# Side-chain replacements in an antibody Fv against an ABM domain-containing protein

The starting design was an antibody Fv modelled across the helices of an ABM domain-containing protein, with its heavy chain extending onto a neighbouring loop and strand.

Target: MTKTLYAEFTVKPGSEARVAEMMRELTEQVRREPGNQLFLPYTRESNPREYFVFEVYRDEAAFQEHITADYGARFNGELADHIEEDGSVLTWLQPVH

Starting design: VH: QVQLQESGPGLVKPSETLSLTCTVSGFSRILYFYHWVRQAPGKGLEWLGVILNEDFIKYNTPFTSRLTISVDTSKNQFSLKLSSVTAADTAVYYCARVTISLRTHWGQGTLVTVSS VL: EIVLTQSPDFQSVTPKEKVTITCRASQSVSDLLHWYQQKPDQSPKLLIKHASKLVSGIPSRFSGSGSGTDFTLTINSLEAEDAATYYCQQSRKGRVTFGQGTKLEIK

Predicted starting complex, target first:
Amino acid sequence: MTKTLYAEFTVKPGSEARVAEMMRELTEQVRREPGNQLFLPYTRESNPREYFVFEVYRDEAAFQEHITADYGARFNGELADHIEEDGSVLTWLQPVH
Amino acid sequence: QVQLQESGPGLVKPSETLSLTCTVSGFSRILYFYHWVRQAPGKGLEWLGVILNEDFIKYNTPFTSRLTISVDTSKNQFSLKLSSVTAADTAVYYCARVTISLRTHWGQGTLVTVSS
Amino acid sequence: EIVLTQSPDFQSVTPKEKVTITCRASQSVSDLLHWYQQKPDQSPKLLIKHASKLVSGIPSRFSGSGSGTDFTLTINSLEAEDAATYYCQQSRKGRVTFGQGTKLEIK
């Protein structure tokens, strides 16, 4: 079964450009994962410091490979200094059949 | 304001099962990895295992035959069961909660003594 | 299976000296190597994450360096409160190994 989620976080004032750069680099890496089907980062039009990242993985194993990847660990390690939350806030989704 | 509290019997007889529960206060939709780590008296830290969910559980290799880690999300609890204990399993047992960005919170630890 | 070997096992040190602790991994852990401090009867405390990134609230006299297999924790001007046992820890692929620990005492 596919694993579908979105991640949210709020970038601290002054970190906008750095996080945008980090996200572009992460996006390239994640999209190369054999098990990643979608990785779509957005900011909210009403507040461009509020990120929303839509993600789809082929299955649980694909998601586990994603969350243990070295580049993801580096991204999240730096992101912690640039956001208001303790980390990305995840919301899991299921298809409407 | 995250608090982790280990609980369980402080004394366990040889050959029986050591059973501990870690209760986590606080609520979040952030991915949390829950670890058990132990430390025998006068010795270093020894990782026992980690759980994210029922499909993501990893055990340290020496413990794979004796150790079960589980989570009950409805109670904000995760648990450890270590079977067939000996005196060598006497240690302070810690639970820890870790995000993928390594924000960490450790419990205070609980001493479990294996003795007749 | 990744083994971490620290050096030295024990060091007696004078306040204000520079202290260096090393950690060698049996295979590359990239920069997924972290340093903990543990004082007697306390839980471990994370000092450095990802080889060199200082955790918020940790004094700047602590620093870390290295990547791959060879890592160093440095305390640039030791204070009496730094007497503790220090552990390196790796986190590749969701698995954890600790080094054997390095105990620092004040002369």

Every complex described here was a computed model, and every binding outcome a prediction rather than a measurement. Numbering is sequential along each chain. Binder residues carry VH or VL, and residues without a prefix belong to the target.

In CDR-H1, VH R29 lay against strand residue V89 and made a backbone hydrogen bond with L90. VH F56 in CDR-H2 rested on helical residues Q64, I67 and T68, while CDR-H3 touched N76 and paired VH R103 with D86 in the loop. The light chain supplied further salt bridges: VL D31 to R74, VL K53 to D81 and VL R92 to D70. This design was the first baseline.

## VH F56L

Replacing VH F56 with leucine made predicted binding much weaker. The phenylalanine had covered Q64, I67 and T68, whereas the mutant could not be placed reliably on the target. A branched side chain may have been a poor substitute for a broad, flat ring.

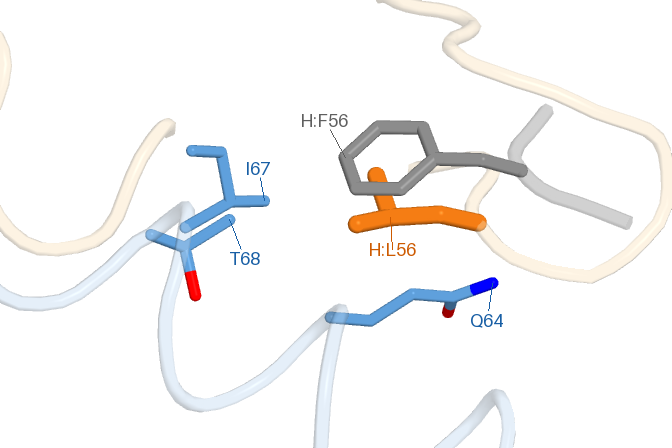
VH F56L is shown beside Q64, I67 and T68, with the old side chain gray, the new one orange and target residues blue. The close-ups each come from a single predicted structure, whose polar contacts are dashed; some don't hold up in repeat predictions, and the text doesn't count them.

## VL S30D

With aspartate in place of VL S30 in CDR-L1, the mutant came out behind in the prediction. Serine had hydrogen-bonded to R74. Aspartate might seem a natural partner for arginine, but VL D31 already filled that role, and adjacent acids may have repelled each other. No dependable model of the complex emerged to check this.

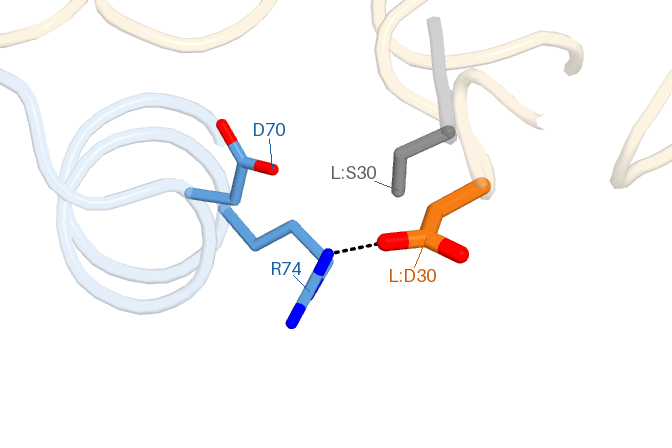
VL S30D is shown with target D70 and R74.

## VH S101L

The calculation favored leucine over serine at VH 101 in CDR-H3. Serine had touched only N76, while leucine also reached L79, A80, I83, D86 and G87, and VH T99 gained a hydrogen bond to the D86 backbone. Covering this partly nonpolar junction of helix and loop plausibly helped. The mutant became the baseline.

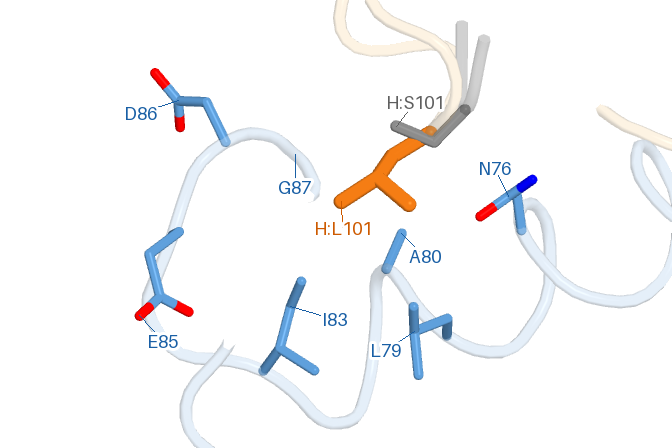
VH S101L is shown among target N76, L79, A80, I83, D86 and G87.

## VH F56L

On the new baseline, VH F56L had a negative predicted effect. Leucine kept contact with Q64 but let go of I67 and T68. New light-chain contacts with D70 and G77 apparently did not compensate.

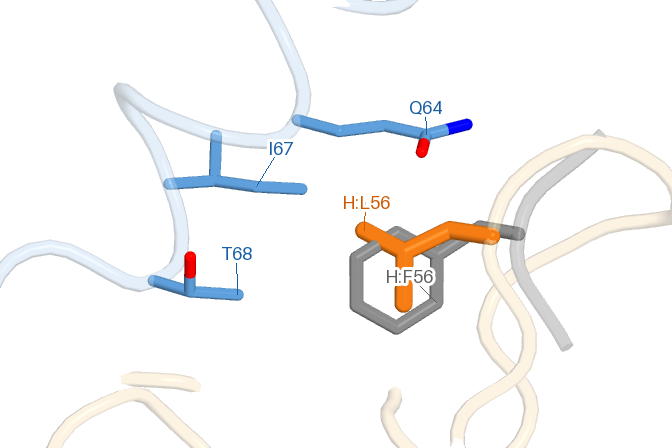
VH F56L appears against target Q64, I67 and T68.

## VH F56Q

Glutamine at VH 56 was strongly disfavored by the calculation. Its position on the target was too uncertain to describe, but a flexible, polar amide would presumably cover I67 less well than the aromatic ring had.

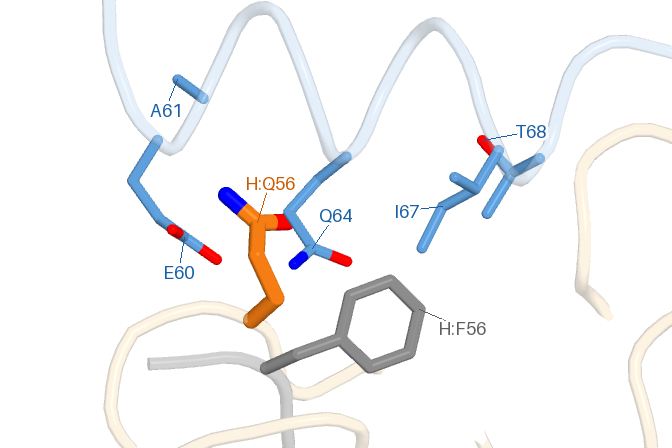
VH F56Q is drawn with target E60, A61, Q64, I67 and T68.

## VH I100R

When VH I100 in CDR-H3 became arginine, the modelled interaction got much stronger. Isoleucine had leaned on N76, and arginine kept that contact while extending to I67. It formed no salt bridge, so reach may have mattered more than charge. VL K49 and VL H50 also gained hydrogen bonds to the backbones of G77 and A73, respectively. The replacement joined VH S101L in the baseline.

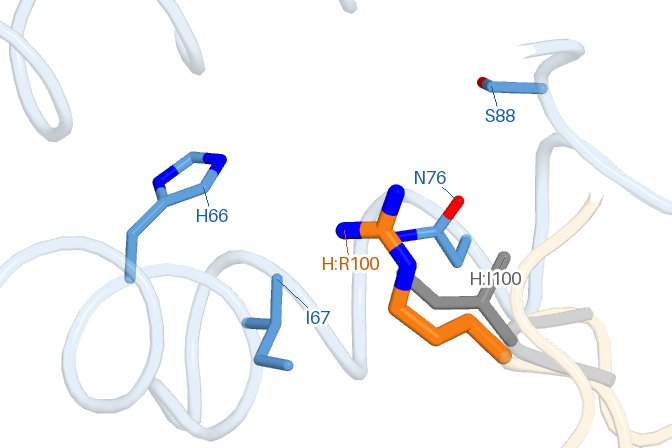
VH I100R is shown near target H66, I67, N76 and S88.

## VH K58L

Predicted binding was weaker with leucine replacing VH K58 in CDR-H2. Neither side chain held a steady contact with the target. Elsewhere, the salt bridge from VL D31 to R74 disappeared and VH R103 lost contacts with E85 and D86, which suggested an indirect effect.

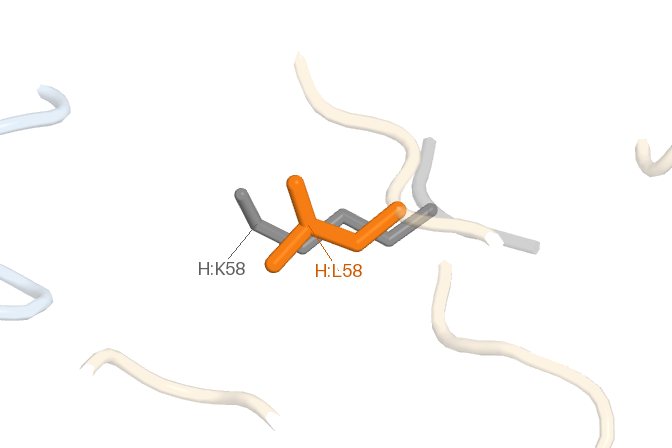
VH K58L is shown with no target residue close enough to draw.

## VH N53S

Serine in place of VH N53 left the prediction about level. This CDR-H2 position made no lasting target contact in either form, and small packing changes elsewhere ran in both directions. The baseline kept asparagine.

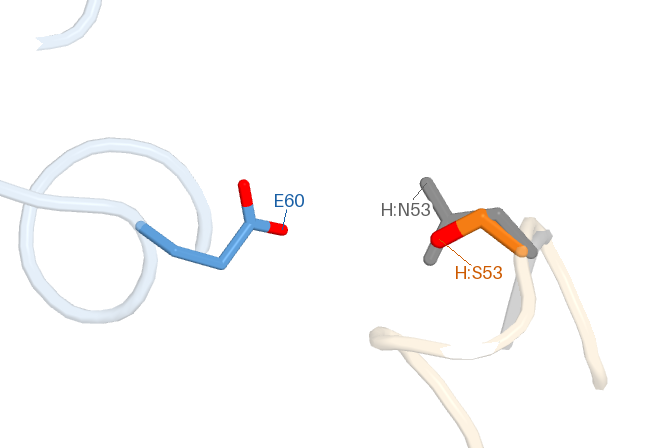
VH N53S is drawn with target E60.

## VH F56L

With VH R100 now present, the VH F56L mutant came out far behind in the prediction. Leucine reached Q64 and I67 but missed T68, and VL D31 lost its salt bridge to R74. Partial coverage of the helix again seemed insufficient.

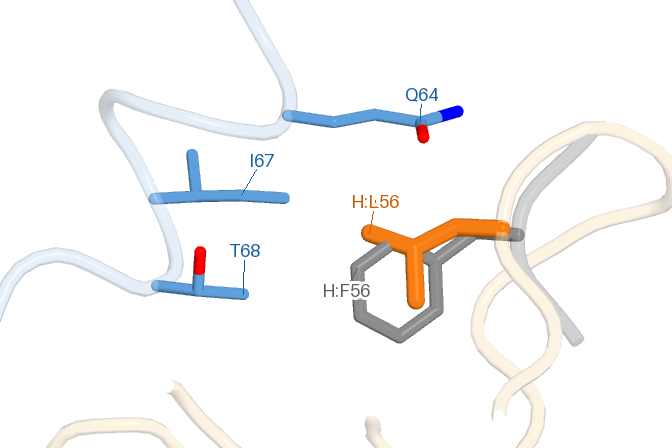
Target Q64, I67 and T68 are shown around VH F56L.

## VH E54P

Changing VH E54 to proline made little difference to predicted binding. Neither residue engaged the target steadily from this spot in CDR-H2. The hydrogen bonds from VL K49 and VL H50 to the target backbone vanished, so these may have contributed little. The replacement was not kept.

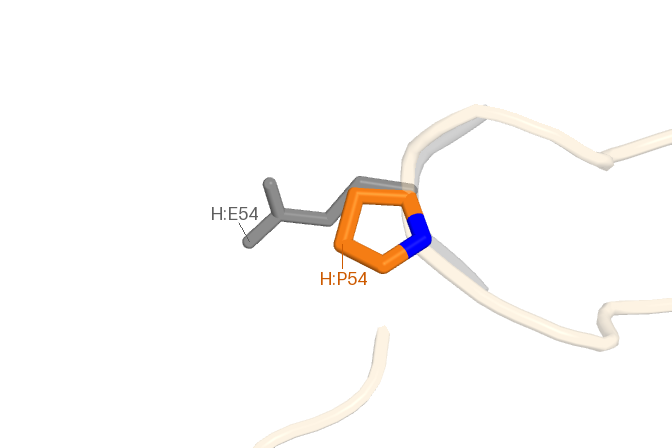
VH E54P appears without any target residue in drawing range.

## VH L101G

Glycine in place of VH L101 came out ahead in the prediction. Leucine had been nestled against N76, A80, I83 and G87, while glycine only grazed N76, G77 and A80. Hydrogen bonds to the E85 and D86 backbones were lost too, so the contacts did not explain the gain. Perhaps glycine's small size or backbone freedom suited a loop that now carried VH R100. This mutant became the baseline.

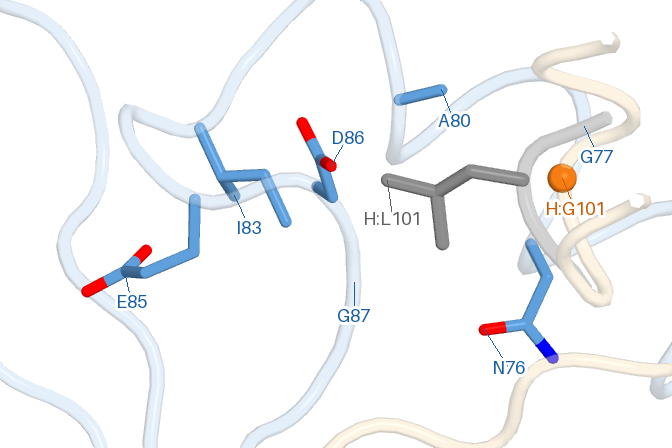
VH L101G is shown with target N76, G77, A80, I83 and G87.

## VH R29K

The calculation was essentially indifferent to lysine at VH 29. Like arginine, it lay on V89 and L90 and made the backbone hydrogen bond with L90, although the bond to T91 was gone. Packing and backbone pairing therefore seemed to matter more than the side chain's tip. Arginine stayed.

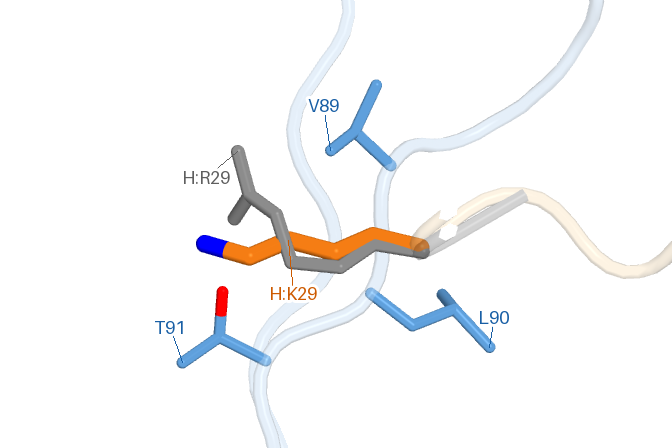
VH R29K is drawn alongside target V89, L90 and T91.

## VH G101N

Replacing VH G101 with asparagine had a large negative predicted effect. Where glycine had made only glancing contact, asparagine pressed on N76 and A80 and hydrogen-bonded to the D86 backbone. However, D86 lost its hydrogen bond from VH Y32 and its salt bridge with VH R97, and VL K49 released G77. The new contacts may have displaced more valuable ones.

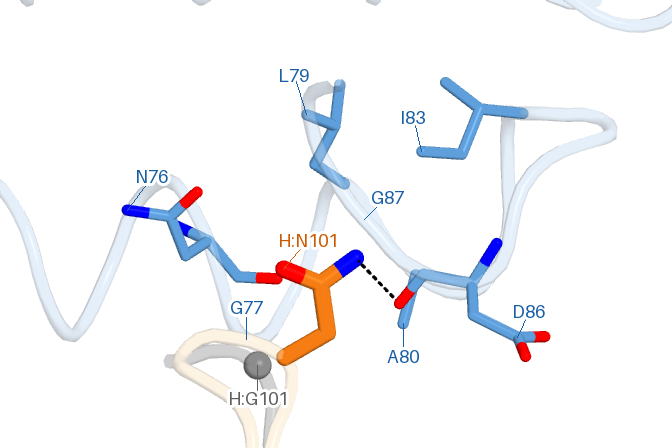
VH G101N is shown near target N76, A80, I83 and D86.

## VH T99H

The modelled interaction got much weaker with histidine at VH 99 in CDR-H3. Threonine had merely brushed D86, whereas histidine settled against G87. Despite some new contacts elsewhere, the salt bridge from VH R97 to D86 broke, and CDR-H1 lost packing on I67 and L90. The bulkier ring probably disturbed its neighbours.

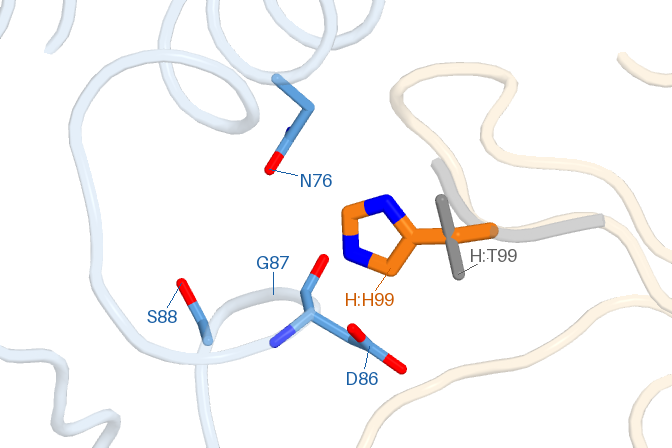
VH T99H appears with target N76, D86, G87 and S88.

## VH F56L

On the baseline carrying VH G101, the calculation heavily disfavored VH F56L. Leucine again held Q64 and I67 without reaching T68, and VH Y32 and VH R97 lost their bonds to D86. The missing T68 contact was common to every VH F56L mutant that could be placed.

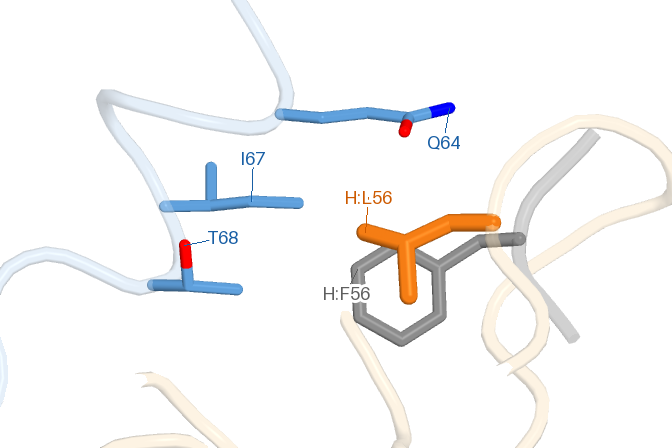
VH F56L is drawn next to target Q64, I67 and T68.

## VH G101M

Methionine in place of VH G101 weakened predicted binding. It covered N76, A80, I83, D86 and G87, far more than glycine had. As with asparagine, though, VH Y32 and VH R97 lost their bonds to D86, a cost that the added packing apparently did not repay.

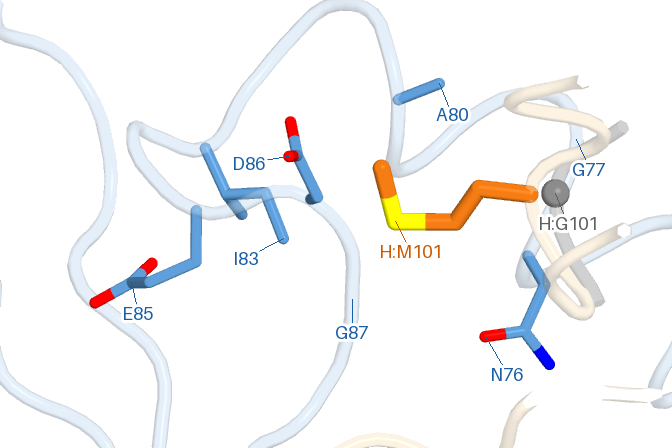
VH G101M is shown among target N76, A80, I83, D86 and G87.

## VL L32K

The mutant with lysine at VL 32 in CDR-L1 fell behind in the prediction. Lysine preserved leucine's contact with D70 and added a salt bridge to it, while VL S30 lost its hydrogen bond to R74. Because VL R92 already paired with D70, another positive charge may have offered little.

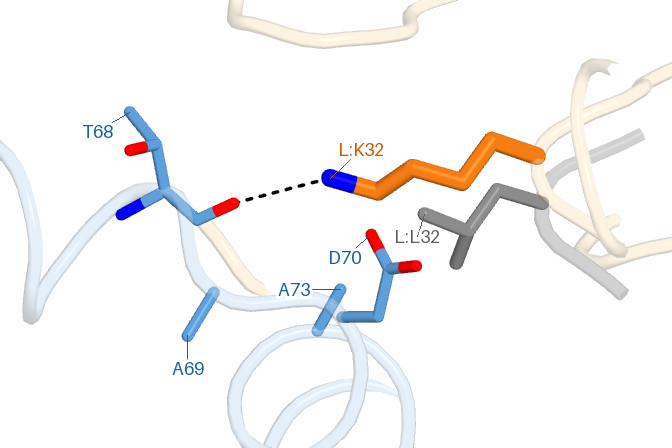
VL L32K is drawn with target T68, A69, D70 and A73.

## The final design and what the target wants

The best design carried VH I100R and VH S101G, the latter reached by way of leucine. Its predicted binding was much stronger than that of the starting design, and its interface was modelled with confidence.

Final design: VH: QVQLQESGPGLVKPSETLSLTCTVSGFSRILYFYHWVRQAPGKGLEWLGVILNEDFIKYNTPFTSRLTISVDTSKNQFSLKLSSVTAADTAVYYCARVTRGLRTHWGQGTLVTVSS VL: EIVLTQSPDFQSVTPKEKVTITCRASQSVSDLLHWYQQKPDQSPKLLIKHASKLVSGIPSRFSGSGSGTDFTLTINSLEAEDAATYYCQQSRKGRVTFGQGTKLEIK

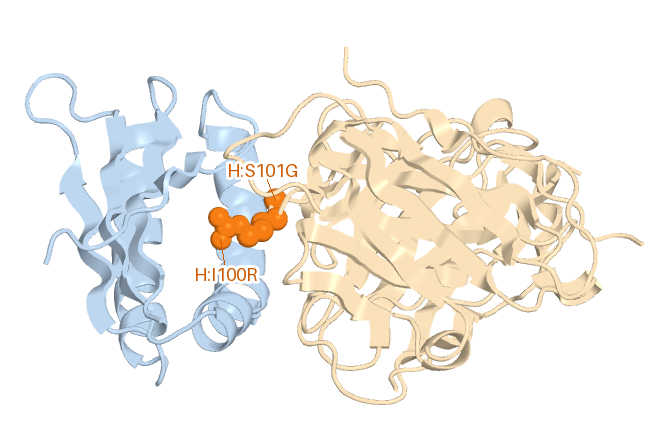
The whole final complex is shown with the target pale blue, the binder pale orange and the side chains that differ from the start as orange spheres.

On the helices, the predictions favored phenylalanine at VH 56, spanning Q64, I67 and T68, and a long arginine at VH 100, reaching I67 and N76. At VH 101, leucine was preferred to serine, but once VH R100 was present, glycine led leucine, methionine and asparagine. On the strand, either arginine or lysine served at VH 29.

The favored model also held a polar network, although most of its members were never replaced: VH Y32, VH R97 and VH R103 around D86, with VL D31, VL K53 and VL R92 meeting opposite charges on the helices. The predictions argued against leucine or glutamine at VH 56, histidine at VH 99, leucine at VH 58, and the added charges of VL S30D and VL L32K. Extra contacts were generally disfavored when they cost existing bonds to D86 or R74.